The target is a DUF4166 domain-containing protein from Ruegeria.

Target sequence: MPLALQQLHSNTGHYAGRCDIVEGRGWLIRLALHLGRFPRSANDIPVQVRIDRDDDTWQWVRDFDGHMTRSMLTFDHGADCVRERLGWLTLWLEPVVEAERLLIHIRGLSILGLRCPVFLLPRSSTVEWQSETGDFCFDVSAKMPGLGVLIRYRGWLKPVHVQMDPD

Starting nanobody, numbered sequentially along the chain: QVQLQESGGGLVQPGGSLRLSCAASGRTSSDDDMSWFRQAPGKEREFVAVAFGGGGGPFYADSVQGRFTVSRDDAKNTVYLQMNSLKPEDTAVYYCAITPPGRLILKPDYWGQGTQVTVSA

Here is the predicted structure of the unmutated complex.
């Protein structure tokens, strides 16, 4: 697994970069995005990510040009996968290293504790990789069965160095 | 200013149950995240559970998932930790904590004094 992916997934820190966000279409998709507090469509916006860890529990705070999202992650030994809480959603994620990329599959989803049936489960096409210049790159996407694309984020991140006089 | 007071700790046999309470006073909001941490002797303090503000529900560390339940009563500014199927490795001082919206849950802004939980045969 490339160094940029190892550093981001193994260390705490602050990362900044740029991304594009594309919302899916349709009123049901828009309702889902609203309830899940997903960011709106935007091109070439700033993104910041703060990552903190307590033992096997991780916190990610993402800032999409002022739209804040927070998630908590842990490894769920009972399900043998990563469990992520994002707003009202709980996701069970299977990360798979393939060549020099990290693929992320959705194995489960619950909304406010209500488990989603497998046939309604979003399909992830999420991939992460290291660019030729050594940057962390991501293409996060999911499709809803029968409804099409929910949302897609594409972009990159670089580490942010600690300042002498932080505000 | 926020003050936190835990209660409900004690000695219990393995497999037993305890319910911890933490009352918050001062400037609090139902949008604040209320969490539990613990510190066993000779170990660093570790995250246990959070009850997200704004009706966000719970999240648990893997070591307690399925055994512990966190809940909150916003009218009383109180968070609870129901601990079931207790194991000796759950022995620790349990701390209540508050994180305002938009801040880091794993680095809470306000801490309680702690309550001792001991699980021993």
């Amino acid at each position: 697994m490339p160094l940029a992916l190892q550093q981001l997934h193994s260390n705490t820190g602050h990362y900044a970069g740029r991304c594009d966000i594309v919302e899916g279409r349709g009123w049901l998709i828009r309702l889902a995005l609203h309830l899940g507090r997903f960011p709106r469509s935007a091109n070439d916006i700033p993104v910041q990510v703060r990552i903190d860890r307590d033992d096997d529990t991780w916190q990610w705070v993402r800032d999409f040009d002022g739209h804040m999202t927070r998630s908590m992650l842990t490894f769920d030994h009972g399900a043998d996968c990563v469990r992520e809480r994002l707003g009202w959603l709980t996701l069970w994620l299977e990360p798979v290293v393939e060549a020099e990329r990290l693929l992320i599959h959705i194995r489960g989803l619950s909304i406010l504790g209500l488990r989603c049936p497998v046939f309604l489960l979003p399909r992830s096409s999420t991939v992460e990789w290291q660019s030729e210049t050594g940057d962390f790159c991501f293409d996060v996407s999911a499709k809803m069965p029968g409804l099409g694309v929910l949302i897609r984020y594409r972009g990159w991140l670089k580490p942010v160095h600690v300042q002498m006089d932080p505000d | 200013q926020v003050q936190l007071q835990e209660s409900g700790g004690g000695l219990v046999q393995p497999g037993g149950s305890l319910r911890l309470s933490c009352a918050a006073s001062g400037r609090t909001s139902s949008d604040d995240d209320m969490s539990w941490f613990r510190q066993a002797p000779g170990k660093e303090r570790e995250f246990v559970a959070v009850a997200f503000g704004g009706g966000g529900g719970p999240f648990y560390a893997d070591s307690v998932q399925g055994r512990f339940t966190v809940s909150r009563d916003d009218a009383k500014n109180t968070v609870y930790l129901q601990m079931n199927s207790l194991k000796p490795e759950d022995t620790a001082v349990y701390y209540c904590a508050i994180t305002p919206p938009g801040r880091l849950i794993l680095k809470p802004d306000y801490w309680g004094q702690g309550t001792q939980v001991t699980v021993s045969a």

All structures and binding effects described here come from computation, and none has been measured.

The first design swaps I to F at position 105 and K to N at position 107, both in the binder's CDR3. I105 lies against target Q59, R70 and M72, with a backbone hydrogen bond to Q59, and K107 forms a salt bridge with target D52. The result is predicted to be a far poorer binder than the starting design, which remains the working design. No reliable pose emerges. The ring may crowd its site, or the lost charge pair may matter, but the two effects cannot be separated.

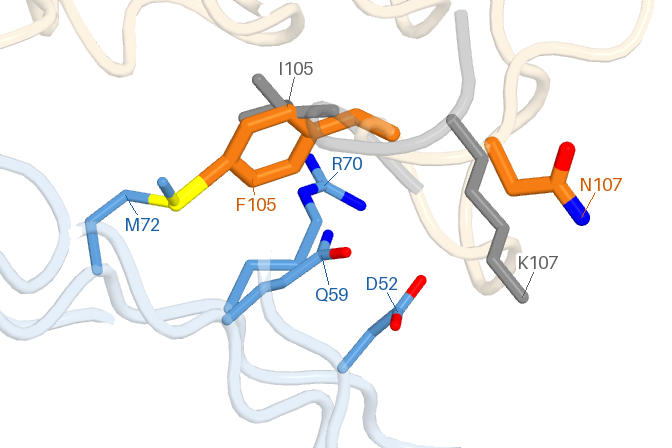
The swaps at 105 and 107 with target D52, Q59, R70 and M72, showing old side chains in gray, new ones in orange and target residues in blue. The close-ups each come from a single predicted structure, whose polar contacts are dashed; the discussion ignores those that don't recur across predictions.

The next design swaps G to W at position 54, a CDR2 site with no steady target contact. Weaker binding is computed, and the swap is dropped. The binder's placement becomes uncertain. Contacts do not explain this, though the glycine-rich loop may have trouble accommodating so large a residue.

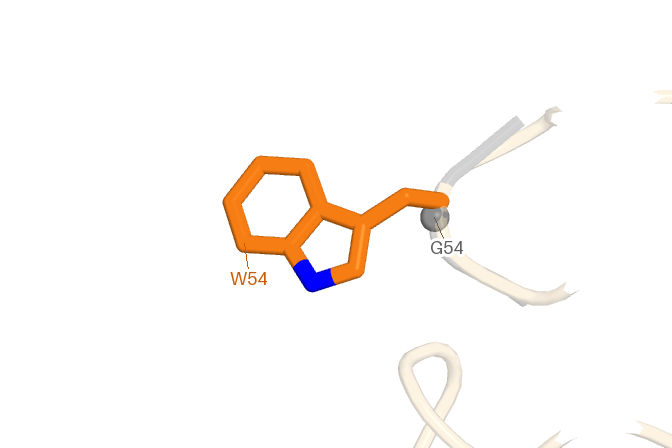
G to W at position 54, with no target residue near enough to draw.

L to I at position 106 alters a CDR3 residue that nestles among target D52, R53, D54, T57, W58, Q59 and M72 and hydrogen-bonds to Q59 through its backbone. The expected effect is that binding gets neither appreciably stronger nor weaker, so L106 stays. Isoleucine keeps the hydrogen bond but loses T57, W58 and M72, and binder K107 no longer rests against target D52. The site apparently tolerates either aliphatic shape.

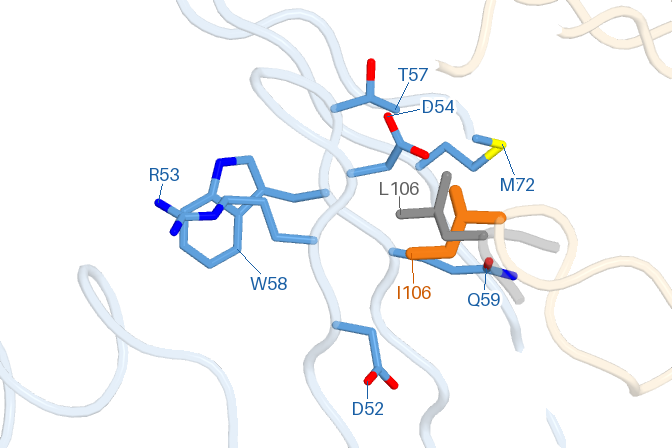
L to I at position 106, with target D52, R53, D54, T57, W58, Q59 and M72.

L to W at position 104 replaces a CDR3 side chain that only grazes target D52, Q59 and V61. The modelled interface binds about the same, and the swap is not kept. Tryptophan spreads over target R50, I51, D52, Q59 and V61, while binder Y60 loses its backbone hydrogen bond to target R83. Covering more of this largely polar patch seems to bring no net gain.

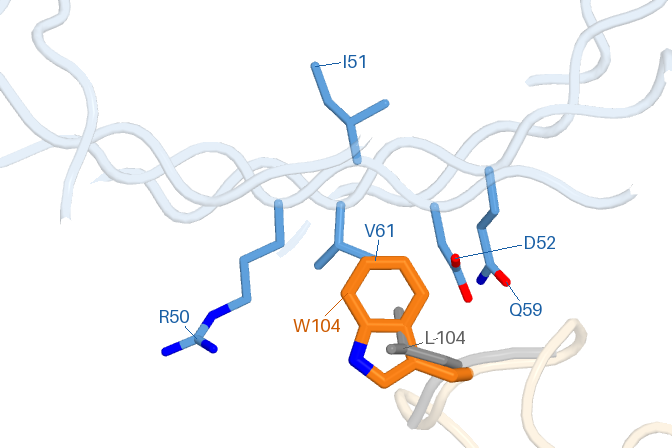
L to W at position 104, with target R50, I51, D52, Q59 and V61.

D to G at position 33, in CDR1, replaces the binder's salt-bridge partner for target R70. The predicted effect on binding is strongly unfavorable, and D33 is retained. The variant has no dependable docking position. Because the swap is made alone, it suggests that the charge pair anchors the interface, although glycine may also loosen the loop.

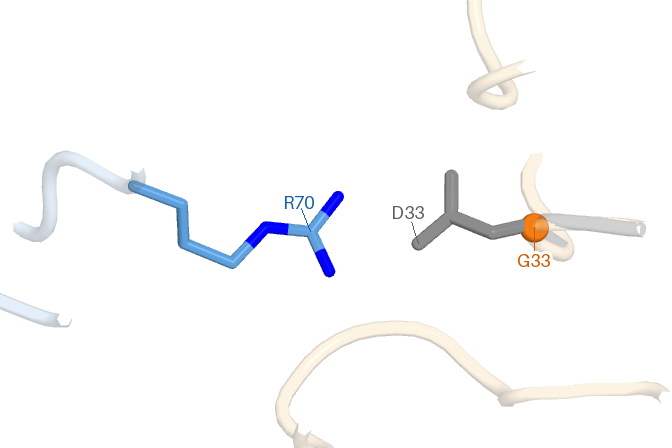
D to G at position 33, overlaid on the earlier design's pose, with target R70.

Another design combines P to W at position 58 with F to T at position 59, in CDR2. The backbone of P58 hydrogen-bonds to target R85, and F59 lies across target M72, L73, T74 and R85. This is expected to be a much poorer binder than the working design, and both swaps are discarded. No trustworthy pose is found. Losing proline's rigidity or phenylalanine's broad nonpolar face could each be responsible.

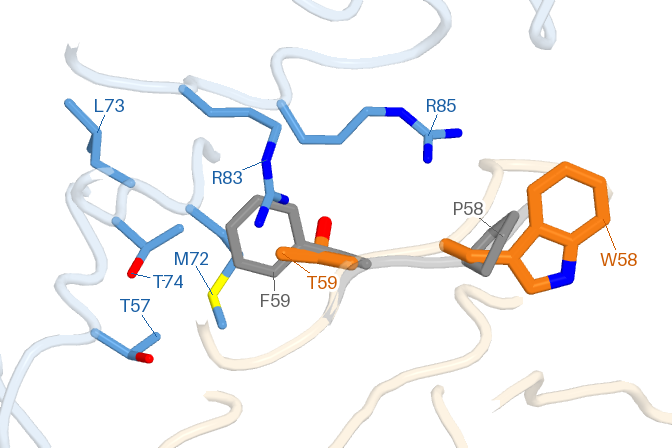
The swaps at 58 and 59, overlaid on the earlier design's pose, with target T57, M72, L73, T74, R83 and R85.

R to S at position 103 changes a CDR3 residue whose link to the target is a backbone hydrogen bond with R70. Computed binding is weaker, so the working design is unchanged. The complex does not settle into a clear arrangement. Serine could make the same backbone bond, so the contacts leave the decline unexplained.

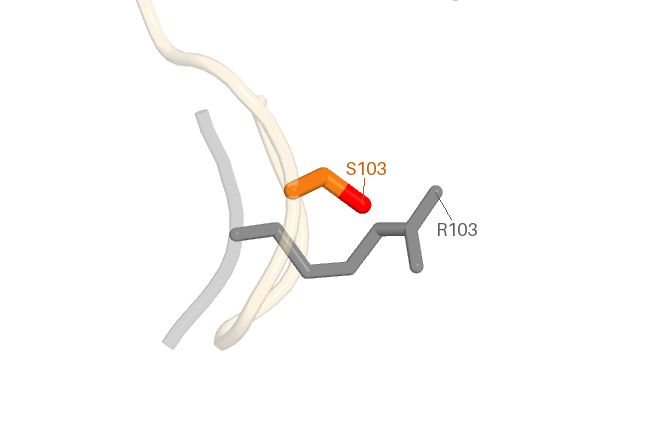
R to S at position 103, with no target residue in drawing range.

R to G at position 103 removes the side chain from that same backbone partner of target R70. The predicted effect is stronger binding, and this becomes the working design. G103 keeps the hydrogen bond, while binder K107 stops resting against target D52 but retains their salt bridge. Shedding a positive charge near target R70 cannot be the whole reason, since serine does that too. Glycine may permit a backbone conformation that the other two residues disfavor.

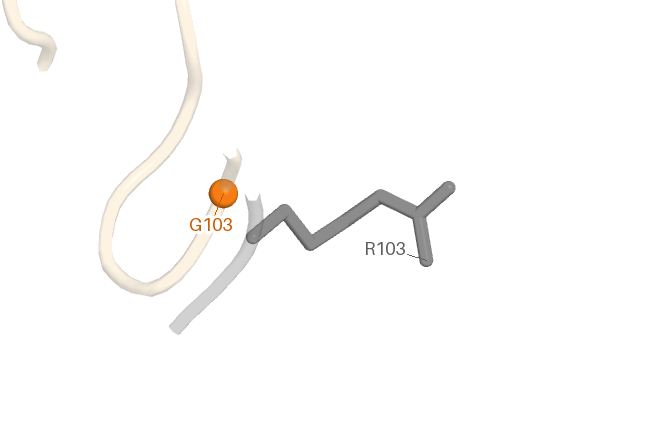
R to G at position 103, shown without target residues because none is close enough.

The next design pairs D to E at position 33 with G to L at position 55. D33 bridges to target R70, and G55, in CDR2, just brushes target W88. The modelled interface binds essentially no differently, and neither swap is kept. E33 preserves the salt bridge and adds side-chain contact with R70, while L55 settles against W88. Keeping the negative charge plausibly explains why this design fares better than the one with glycine at 33.

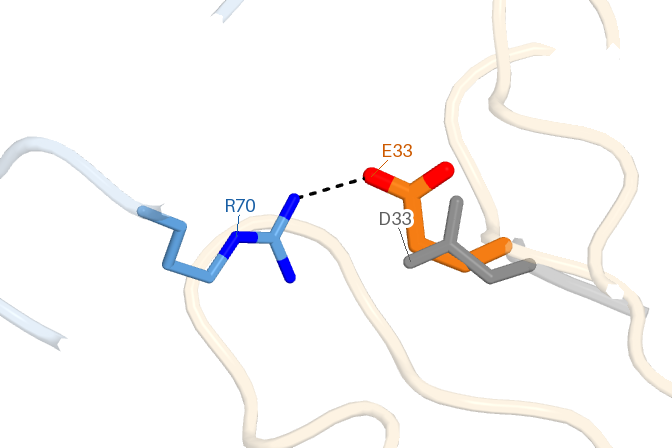
D to E at position 33, with target R70.

F to Q at position 59 is tested with I to T at position 105. F59 covers target M72, L73, T74 and R85, while I105 contacts target R70 and M72 and bonds to Q59 through its backbone. The binding prediction is very unfavorable, and the pair is rejected. The binder cannot be placed with confidence. Both swaps put polar groups where nonpolar side chains meet M72, a plausible cause, though neither swap is isolated.

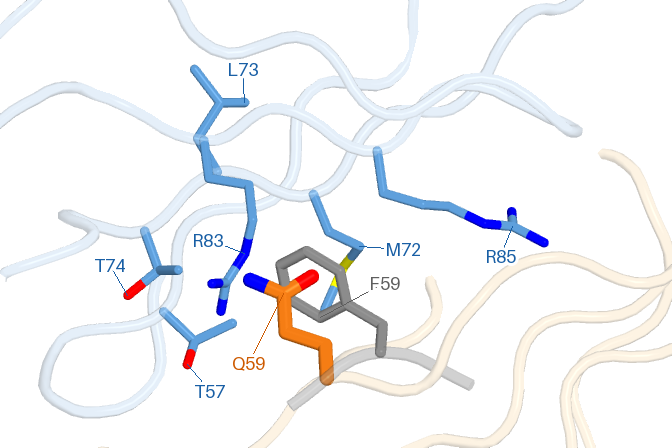
F to Q at position 59, with target T57, M72, L73, T74, R83 and R85.

G to V at position 56 modifies a CDR2 residue whose backbone hydrogen-bonds to target R85. The variant is predicted to be on par with the working design, which keeps G56. Valine reaches target G87 and W88 but gives up the hydrogen bond. Binder F52 also loses contact with R85, and binder Y60 loses its backbone bond to target R83. The gains and losses may roughly cancel.

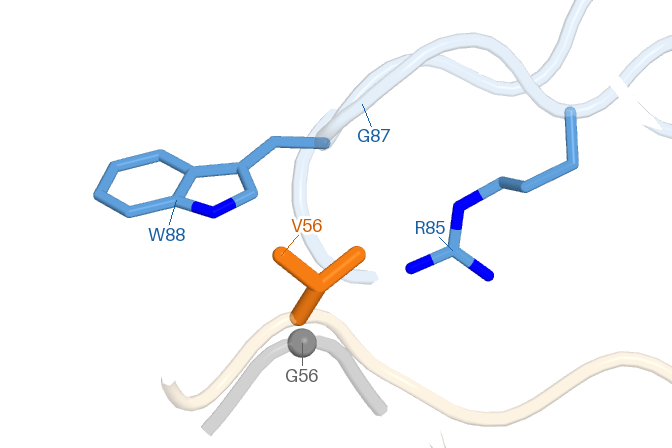
G to V at position 56, with target R85, G87 and W88.

S to F at position 29, in CDR1, accompanies G to E at position 102, in CDR3. S29 has no consistent target contact, and G102 only skims target R70. Tighter binding is computed, and both swaps enter the working design. F29 still makes no steady contact and E102 remains at the fringe of R70, so direct contacts do not account for the gain. Longer-range attraction to R70 or altered loop shape is possible, but neither swap can be credited alone.

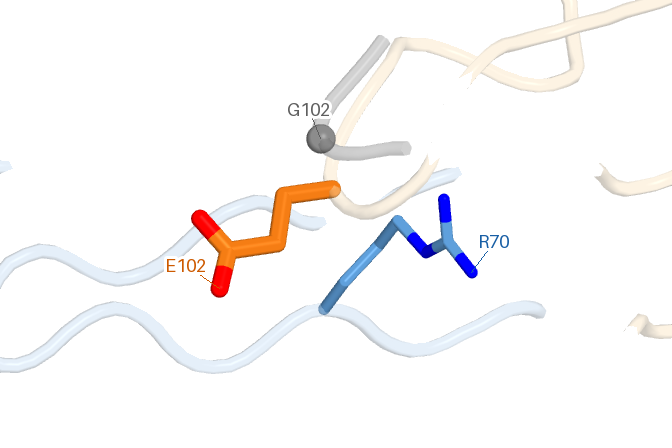
G to E at position 102, with target R70.

L to N at position 104 replaces a leucine that now lightly touches target R50, Q59 and V61. Binding is expected to get stronger, and N104 joins the working design. Its amide hydrogen-bonds to target D52 and Q59, although binder L106 loses its backbone bond to Q59. Given the neutral result with tryptophan, this patch appears to reward matched polar groups more than bulk.

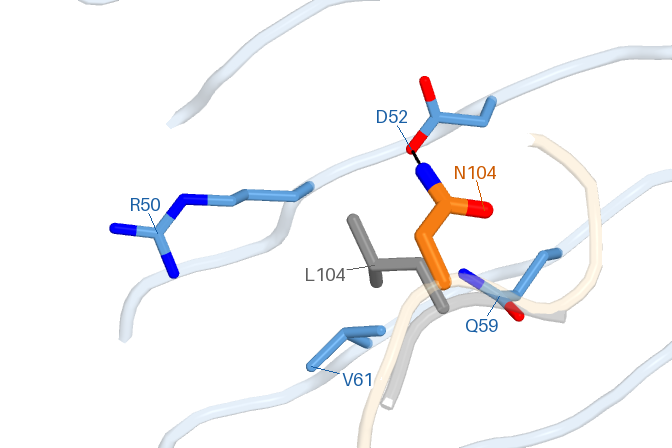
L to N at position 104, with target R50, D52, Q59 and V61.

D to E at position 33 returns, this time with G to T at position 56. D33 pairs with target R70, and the G56 backbone bonds to target R85. The interface is predicted to bind about as well as before, and the swaps are set aside. Both interactions survive, with E33 also lying against R70 and T56 against target W88. As at position 55, a design that adds contact with W88 shows no clear benefit.

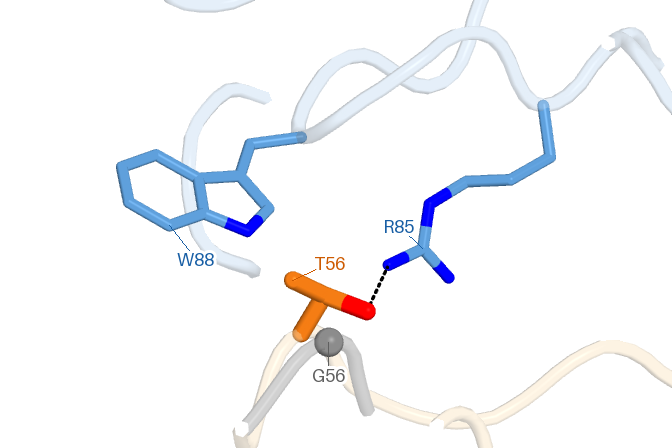
G to T at position 56, with target R85 and W88.

N to L at position 104 is combined with K to N at position 107. N104 hydrogen-bonds to target D52 and Q59, and K107 holds the salt bridge to D52. The predicted effect is unfavorable, so the working design stands. L104 merely rests against Q59, and N107 hardly reaches D52. Undoing the earlier gain at 104 could explain the decline by itself, leaving the cost of the lost salt bridge uncertain.

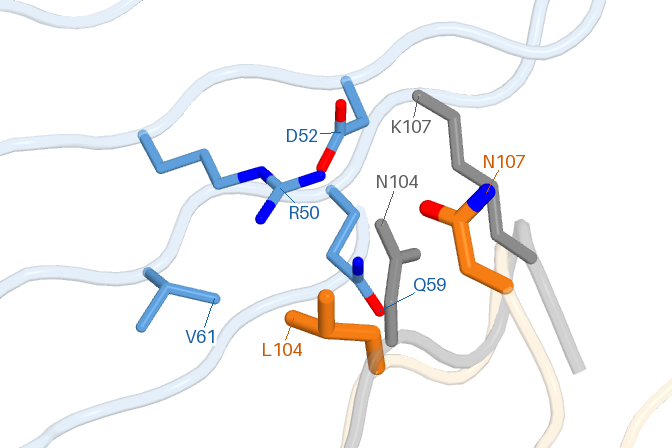
The swaps at 104 and 107, with target R50, D52, Q59 and V61.

The best design overall carries S to F at position 29, G to E at position 102, R to G at position 103 and L to N at position 104. It is predicted to bind far better than the starting nanobody, with a confidently modelled interface.

Final sequence: QVQLQESGGGLVQPGGSLRLSCAASGRTFSDDDMSWFRQAPGKEREFVAVAFGGGGGPFYADSVQGRFTVSRDDAKNTVYLQMNSLKPEDTAVYYCAITPPEGNILKPDYWGQGTQVTVSA

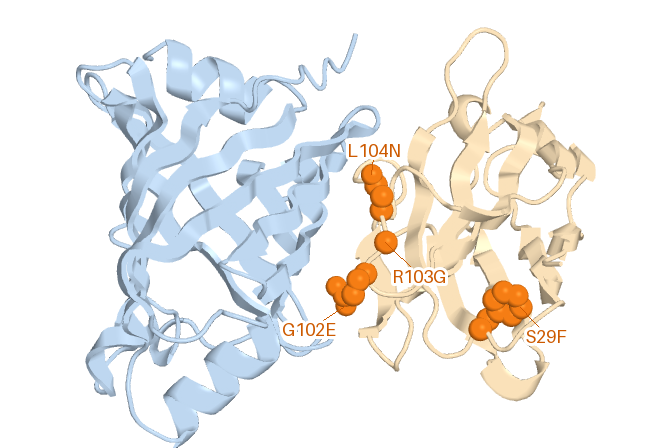
The whole final complex, with the target in pale blue, the binder in pale orange and side chains that differ from the start as orange spheres.

The predictions favor a binder that combines nonpolar cover of the strands around target M72 with polar partners for the nearby charges. Binder F47, F59, I105 and L106 supply that cover, and isoleucine is tolerated at 106. Target R70 calls for an acidic residue at binder position 33, either D or E, and bonds to the backbone at 103, where glycine does best of the residues tried. Target D52 and Q59 suit a small hydrogen-bonding amide at 104, with K107 adding a salt bridge to D52. F29 and E102 are favored as a pair, for unclear reasons.

Elsewhere, the backbones of binder G56 and P58 engage target R85, and framework Y60, D62 and Q65 bond to target H77 or R83, although these framework positions are untested. Extra bulk at 104 or toward target W88 offers no predicted gain. The swaps to avoid are glycine at 33, tryptophan at 54 and serine at 103. Replacing P58, F59, I105 or K107 also looks risky, though that evidence comes only from paired swaps.